The target was a bacterial DUF4160 domain-containing protein.

Target sequence: MPKISEFFGIRIFMYWNDHNPPHFHAEYNDLKALISIQDGVVIEGMLPNRQLKLVLAWCEIHKSELMENWLIAEQHGEIHKIKPLQ

Starting antibody Fv, with heavy (HC) and light (LC) chains each numbered sequentially: VH: EVQLVQSGAEVKKPGESLKISCKGSGYTFTNYLIGWVRQMPGKGLEWMGDINLKELKTTYSEKFKVQVTISADKSISTAYLQWSSLKASDTAMYYCARRDLSRKSPVLLAMDYWGQGTLVTVSS VL: DIVMTQTPLSLSVTPGQPASISCRSSQSLEYYNGVNLLHWYLQKPGQSPQLLIYKASNRASGVPDRFSGSGSGTDFTLKISRVEAEDVGVYYCSQIRHLPITFGQGTKVEIK

Folding the sequences together gives this model.
Amino acid sequence: MPKISEFFGIRIFMYWNDHNPPHFHAEYNDLKALISIQDGVVIEGMLPNRQLKLVLAWCEIHKSELMENWLIAEQHGEIHKIKPLQ
Amino acid sequence: EVQLVQSGAEVKKPGESLKISCKGSGYTFTNYLIGWVRQMPGKGLEWMGDINLKELKTTYSEKFKVQVTISADKSISTAYLQWSSLKASDTAMYYCARRDLSRKSPVLLAMDYWGQGTLVTVSS
Amino acid sequence: DIVMTQTPLSLSVTPGQPASISCRSSQSLEYYNGVNLLHWYLQKPGQSPQLLIYKASNRASGVPDRFSGSGSGTDFTLKISRVEAEDVGVYYCSQIRHLPITFGQGTKVEIK
Repeated sequence: MPKISEFFGIRIFMYWNDHNPPHFHAEYNDLKALISIQDGVVIEGMLPNRQLKLVLAWCEIHKSELMENWLIAEQHGEIHKIKPLQ
Repeated sequence: EVQLVQSGAEVKKPGESLKISCKGSGYTFTNYLIGWVRQMPGKGLEWMGDINLKELKTTYSEKFKVQVTISADKSISTAYLQWSSLKASDTAMYYCARRDLSRKSPVLLAMDYWGQGTLVTVSS
Repeated sequence: DIVMTQTPLSLSVTPGQPASISCRSSQSLEYYNGVNLLHWYLQKPGQSPQLLIYKASNRASGVPDRFSGSGSGTDFTLKISRVEAEDVGVYYCSQIRHLPITFGQGTKVEIK
């Protein structure tokens, strides 16, 4: 539910009560993928190649912020928005 | 200036109810968790639970889950700790503390500001 | 629950001398990229606890540089390079890696 970023038509979400490993959800049009934060890989679903490259670059840039958001979510705090890829 | 101001000391008898308060000021109250910490006389610190002030969702330590109710009123920036029936073993100092979940906080999840404490004495 | 064990439980220190407090956790407190979710608090006599060190080694605002924290995983240390009278009180380590939040037993620091 909570959108934490949006760039180039890609929407990024992170959810409370989600399963390990630490991940976020990326959506582009009707396609959805789960991205492992630490490994920077798709663990479920798919995105078109161009959008995937953008998401993985953004993930690497913001990895510590994403991991902090995951910890906050585990402890029932508010998940923070993260600066879009620009 | 960030402040957490707690309600005054209480002297109660077993079986009575009690609600103590913690009022936050100097910051955006709903951007944080408020946690409650018990310190029994001469003892250390025990985390009782937190309340997420935006969603008003509580998380309890299992030890305290059925003993107390944590709540808040966002409109007056106040969190509460409440007993329906006090016991002599509830005699303690009770602190509220802000847990920092604000965006870009370097002290993430730490209890960075504490109230002055509320002494609760329960005796026959 | 993660058990936090402090040693010693009491210290009596001559002013100007160093002090060292150990904190051991029953599970690793390392989260990501070397970040350890271990905090230190000081409770001065008659006062509320105050945040002293966060994430094992970072001094909170206004904390003098004679205080330092170190360690990782399960073993952590708080050092005071030169104890002053205002440093008396009870020092607690606390972990926030997993709920419930747990504290060490406390280490009482006194001046001889």

Every structure and outcome here was predicted, and none came from a binding measurement.

Round 1 made HC Arg99→His, which ranked far worse than the starting design. The arginine, in CDR-H3, had hydrogen-bonded to target Gln75, and with histidine the antibody could not be placed reliably. The shorter side chain may have been unable to reach the glutamine.

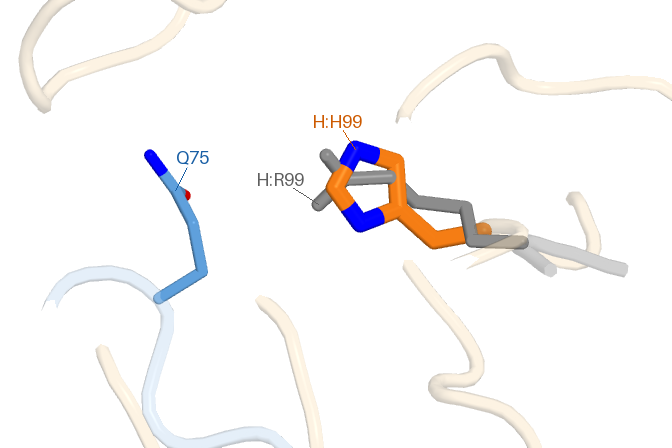
HC Arg99→His beside target Gln75, with the old side chain gray, the new one orange and the target blue. In every panel, a dashed line is a polar contact in that particular model; the discussion ignores those that don't recur across predictions.

Round 2 paired HC Lys54→Gly + HC Arg103→Ile, and the ranking hardly moved, so the starting design remained the incumbent. Glycine gave up the CDR-H2 lysine's packing and salt bridge with target Glu78. In CDR-H3, isoleucine kept the arginine's contact with target His80 and added target Glu65. Either neither positive charge mattered much, or losses and gains cancelled.

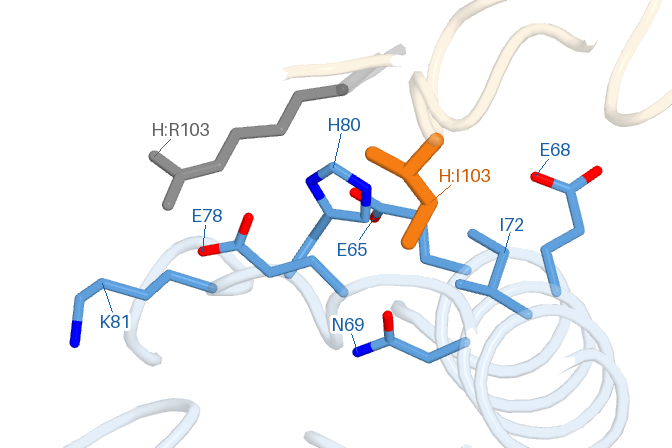
HC Arg103→Ile with target Glu65, His80 and nearby residues.

In round 3, HC Leu101→Tyr made the modelled interaction much stronger and became the incumbent. This CDR-H3 leucine had rested on target Gly77, with a backbone hydrogen bond to target His80. Tyrosine kept both and reached target Ile72 and Glu78 as well. Glycine leaves the backbone exposed, and a flat ring probably covered that surface better, spanning helix and loop. Nearby, HC Leu108 gained contact with target Leu71. Target Glu78 exchanged its salt bridge with HC Lys54 for a hydrogen bond with HC Asn52, and now lay close to the like charge of HC Glu55.

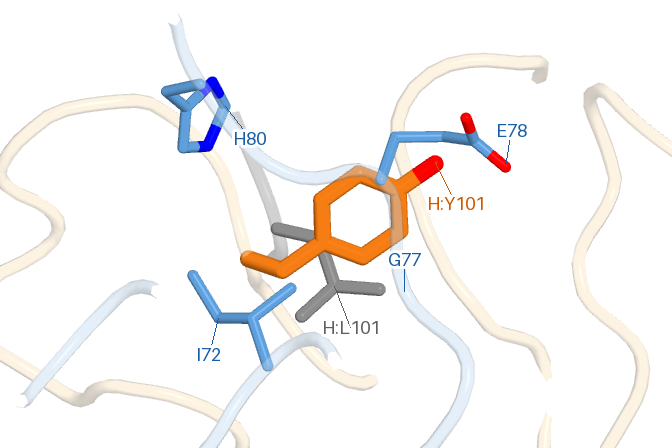
HC Leu101→Tyr with target Ile72, Gly77, Glu78 and His80.

Round 4 combined HC Tyr101→Leu + LC Tyr31→His + LC Leu99→Ile and ranked far below the incumbent. HC Leu101 lost the contacts with target Ile72 and Glu78. In CDR-L1, histidine still lay against target Met67 and Leu71 but lacked the tyrosine's hydrogen bonds to their backbone. In CDR-L3, isoleucine only grazed target Gln75, where leucine had packed. Undoing the previous gain probably contributed, though the three effects could not be separated.

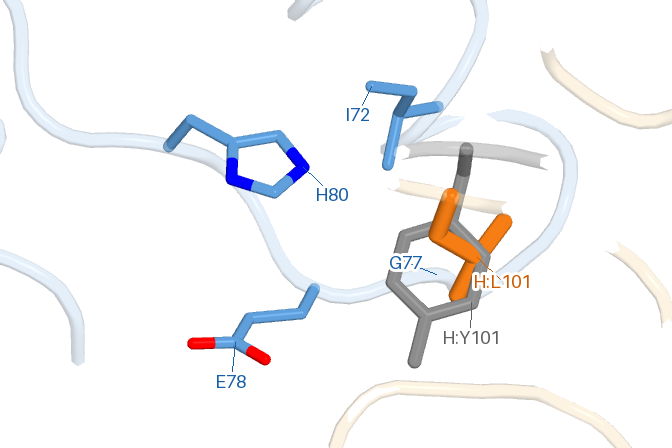
HC Tyr101→Leu with target Ile72, Gly77, Glu78 and His80.

With HC Leu109→Met + LC Ile96→Thr in round 5, the modelled interaction got weaker. The CDR-H3 leucine had touched target Leu71, Ile72 and Gln75, whereas methionine held only the glutamine, and HC Leu108 also lost target Glu68. The CDR-L3 threonine preserved the backbone hydrogen bond to target Gln75. I would suspect the thinner packing on the helix, where branched leucine may have fitted better than flexible methionine, but neither mutation was tested alone.

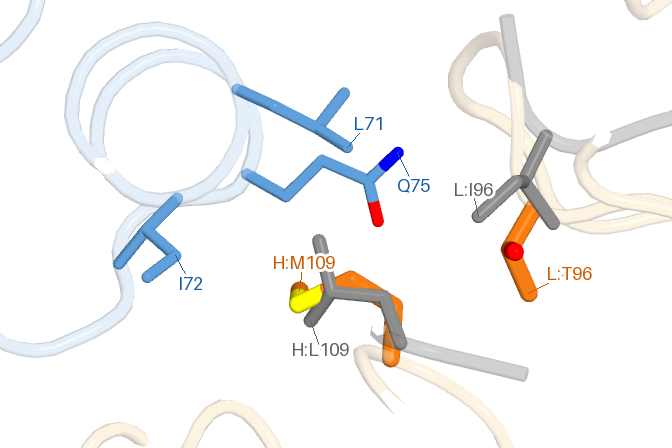
HC Leu109→Met + LC Ile96→Thr with target Leu71, Ile72 and Gln75.

Round 6, HC Glu55→Asn + LC Tyr32→Arg + LC Arg97→Ser, was expected to reduce affinity sharply. The CDR-L1 tyrosine had packed against target Ser64 and Met67 and hydrogen-bonded to target Glu68. Arginine kept that packing, hydrogen-bonded to the serine and formed a salt bridge with the glutamate. HC Asn55 removed the like charge near target Glu78, and LC position 97 was marginal before and after. These contacts looked favorable and did not explain the loss.

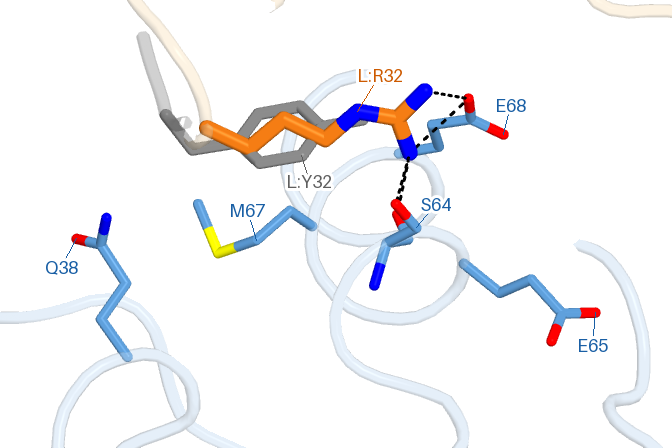
LC Tyr32→Arg with target Gln38, Ser64, Glu65, Met67 and Glu68.

Round 7 brought HC Tyr101→Leu + HC Arg103→Pro + LC Tyr31→Leu and ranked far worse. HC Leu101 lost target Ile72 and the backbone bond to target His80. Proline, which has no amide hydrogen and restricts the loop, stayed against target His80 but lost the arginine's hydrogen bonds to it and to target Lys81. LC Leu31 traded the tyrosine's hydrogen bonds for contact with target Glu68. Two salt bridges regained elsewhere evidently did not compensate.

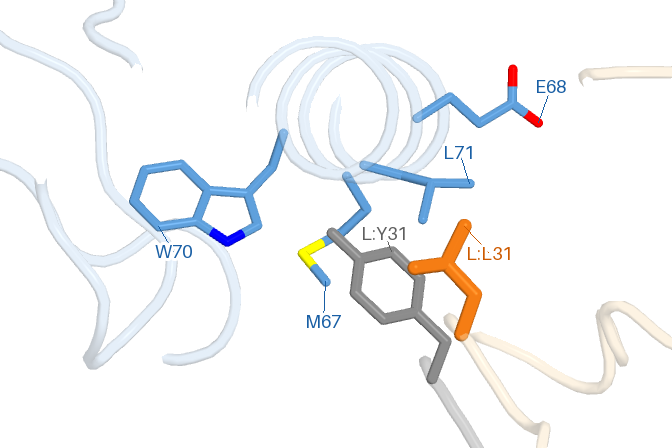
LC Tyr31→Leu with target Met67, Glu68, Trp70 and Leu71.

In round 8, HC Tyr101→Leu + LC Tyr31→Phe + LC Leu99→Lys left the modelled interaction much weaker. No dependable arrangement of the complex emerged, so the new contacts were unknown. The mutations removed the ring over target Gly77 and the hydroxyl available to the backbone of target Met67 and Leu71, and put a charge where leucine had met target Gln75. Any of these could have contributed.

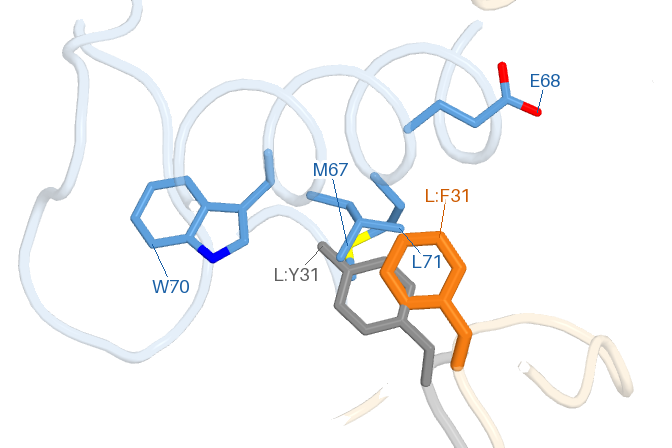
LC Tyr31→Phe with target Met67, Glu68, Trp70 and Leu71.

Round 9 tried LC Tyr32→Leu + LC Ile96→Lys, which ranked far worse. LC Leu32 retained target Met67 but lost target Ser64 and the hydrogen bond to target Glu68. LC Lys96 kept the backbone bond to target Gln75, while HC Asn52 lost its bond to target Glu78. Leucine may have lacked the reach and polar tip that the site needed, although the lysine could have carried its own cost.

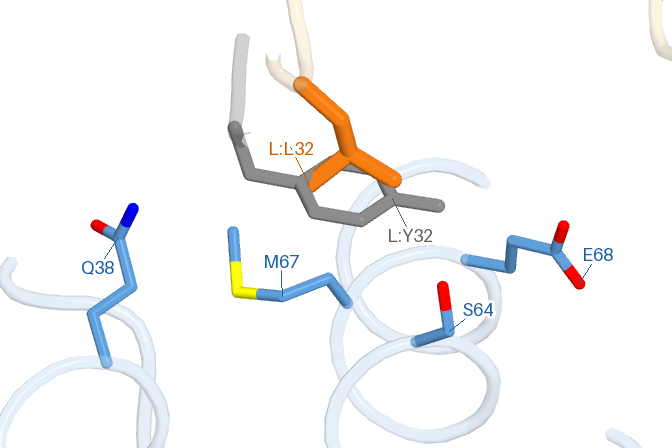
LC Tyr32→Leu with target Gln38, Ser64, Met67 and Glu68.

Round 10 tested LC Tyr31→Leu alone, and it ranked about level with the incumbent, which stayed. Leucine lost the hydrogen bonds to the backbone of target Met67 and Leu71 but packed against both residues and target Glu68. The backbone bond from HC Arg103 to target His80 also disappeared. Nonpolar packing apparently sufficed at LC position 31, which pointed to the HC mutations as the likelier trouble in round 7.

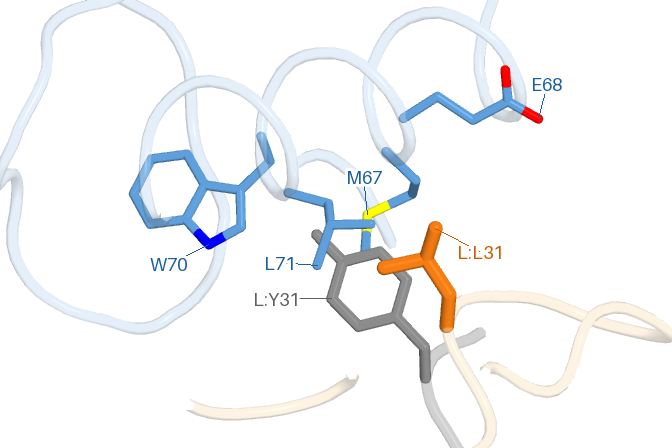
LC Tyr31→Leu beside target Met67, Glu68, Trp70 and Leu71.

For round 11, HC Lys54→Met + HC Arg99→Tyr, the expectation was a large reduction in affinity. The lysine had lain against target Glu78 and the arginine had bonded to target Gln75, but the variant's placement was too uncertain to read. Since HC Lys54 had been replaced without evident harm in round 2, and round 1 had ended like this one, losing the arginine was the more plausible cause.

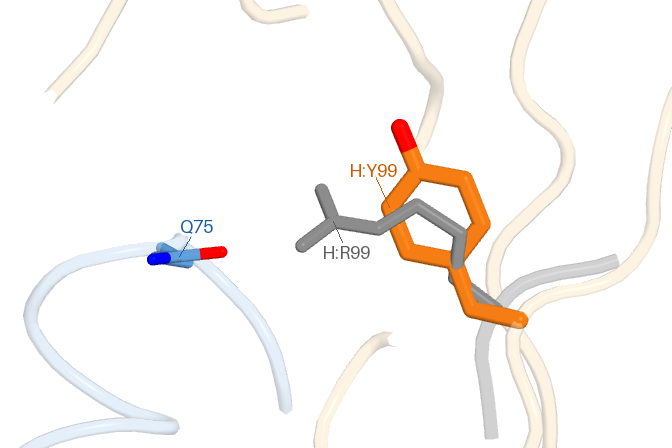
HC Arg99→Tyr beside target Gln75, with the variant superimposed on the earlier design's pose.

Round 12 introduced HC Glu55→Ser + HC Met111→Leu, which ranked better and became the incumbent. The CDR-H2 glutamate had sat near target Glu78, and the small, neutral serine merely brushed it. Relief of charge repulsion was a reasonable reading, although removing that charge had not rescued round 6. HC position 111, in CDR-H3, made no consistent target contact with either side chain, but an indirect effect on the loop remained possible.

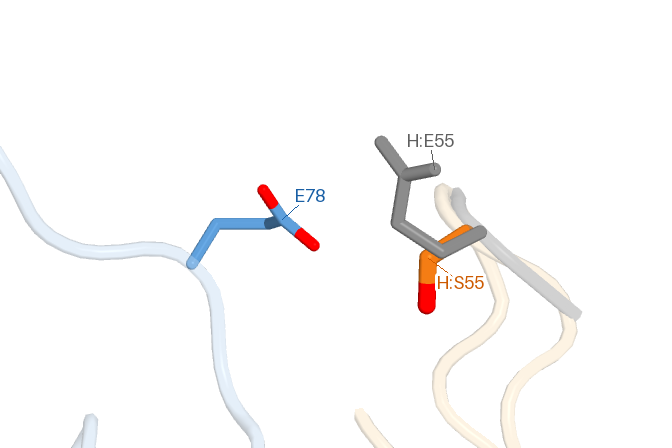
HC Glu55→Ser beside target Glu78.

HC Lys54→Arg, in round 13, left the modelled interaction essentially unchanged and was not kept. Arginine leaned on target Glu78 just as lysine had, so one long, positive side chain seemed to serve as well as the other.

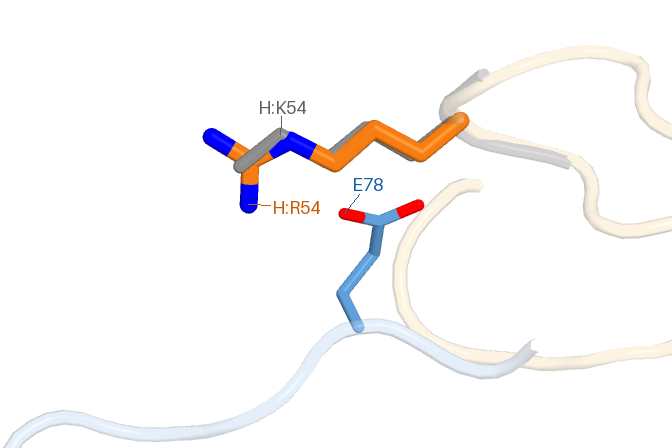
HC Lys54→Arg beside target Glu78.

Round 14 combined HC Leu33→Phe + HC Lys54→Gly + HC Tyr101→Leu and ranked far worse. In CDR-H1, phenylalanine turned a glancing contact into packing against target His76 and Gly77. However, HC Gly54 lost target Glu78, and HC Leu101 held only target Gly77. HC Leu108 and HC Leu109 also slipped off target Leu71 and Ile72, respectively. The new ring apparently could not make up for the reduced packing elsewhere.

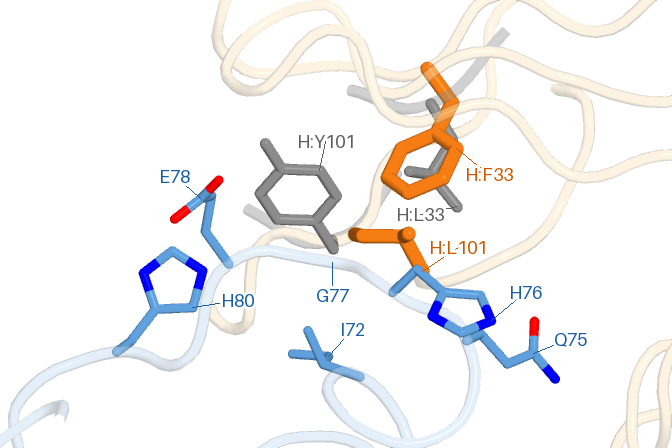
HC Tyr101→Leu + HC Leu33→Phe with target Ile72, Gln75, His76, Gly77, Glu78 and His80.

Round 15, HC Arg103→His + LC Tyr31→Leu + LC Asn33→Glu, was expected to enhance affinity, and all three mutations were carried forward. Histidine stayed against target His80 but lost the arginine's bond to the backbone of target Lys81. LC Leu31 again exchanged hydrogen bonds for packing on target Glu68, and LC position 33 in CDR-L1 had no persistent contact before or after. The leucine alone had been neutral, suggesting a role for the other two or the combination, but the contacts offered no clear explanation.

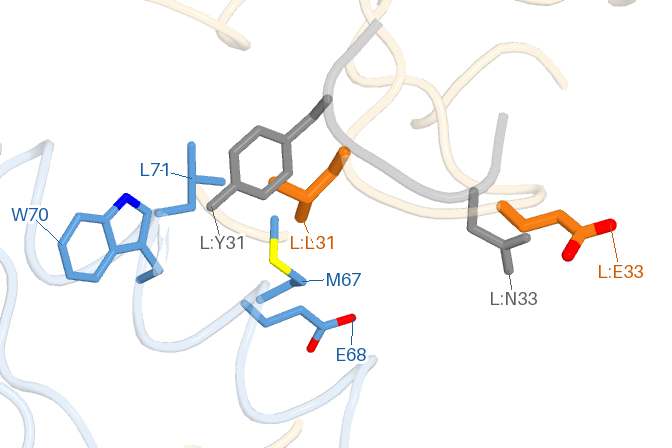
LC Tyr31→Leu + LC Asn33→Glu with target Met67, Glu68, Trp70 and Leu71.

Round 16 made HC Tyr101→Leu on its own, and it ranked worse than the incumbent. Leucine still touched target Gly77 and Glu78 but no longer reached target Ile72. Together with round 3, this supported the idea that the tyrosine's value lay in spanning the loop and the helix.

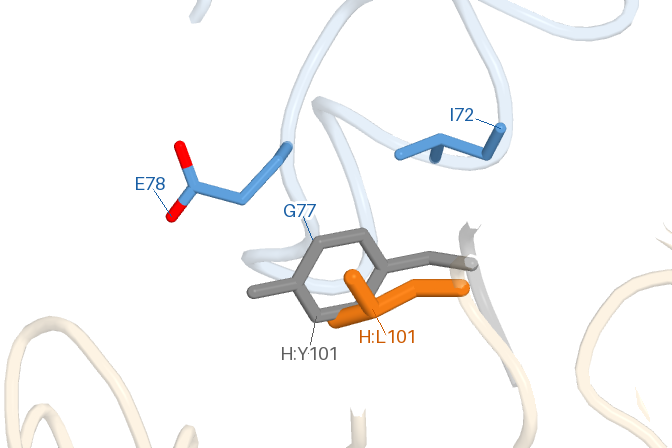
HC Tyr101→Leu with target Ile72, Gly77 and Glu78.

The best design overall was the one from round 15, which ranked far better than the start and had a confidently predicted interface. It carried HC Glu55→Ser + HC Leu101→Tyr + HC Arg103→His + HC Met111→Leu + LC Tyr31→Leu + LC Asn33→Glu.

Its sequence: VH: EVQLVQSGAEVKKPGESLKISCKGSGYTFTNYLIGWVRQMPGKGLEWMGDINLKSLKTTYSEKFKVQVTISADKSISTAYLQWSSLKASDTAMYYCARRDYSHKSPVLLALDYWGQGTLVTVSS VL: DIVMTQTPLSLSVTPGQPASISCRSSQSLELYEGVNLLHWYLQKPGQSPQLLIYKASNRASGVPDRFSGSGSGTDFTLKISRVEAEDVGVYYCSQIRHLPITFGQGTKVEIK

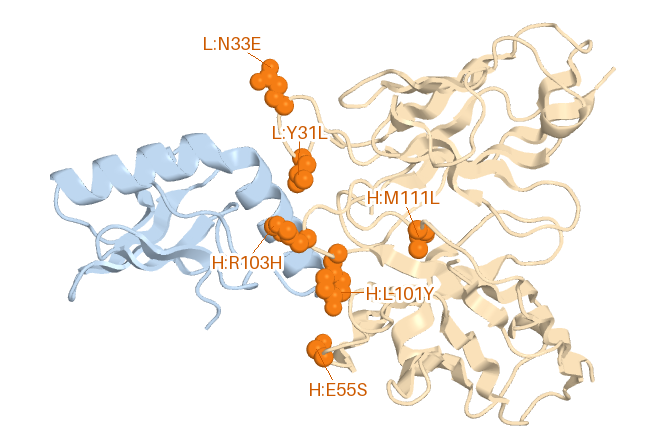
The whole final complex, with the target pale blue, the binder pale orange and the side chains that differ from the start as orange spheres.

The predictions favored a binder that covered the target's helical face from Ser64 to Gln75 and the following loop through His80. The clearest preference was for tyrosine over leucine at HC 101, laying a ring across target Ile72, Gly77 and Glu78. Leucines at HC 108, HC 109, LC 31 and LC 37 supplied nonpolar packing around target Leu71, with tyrosine serving about equally at LC 31. Target Gln75 was held by hydrogen bonds from HC Arg99 and the backbone of LC Ile96, with LC Leu99 packed alongside. LC Tyr32 offered a ring to target Met67 and a hydrogen bond to target Glu68, while HC Asn52 bonded to target His76 and Glu78.

There appeared to be more freedom at HC 54 and HC 103, and a small neutral residue at HC 55 seemed preferable to an acid facing target Glu78. The changes to avoid were replacing HC Arg99 and returning HC Tyr101 to leucine. The predictions also argued for keeping HC Leu109, LC Tyr32, LC Ile96 and LC Leu99, though less firmly, because those were only ever changed alongside other residues.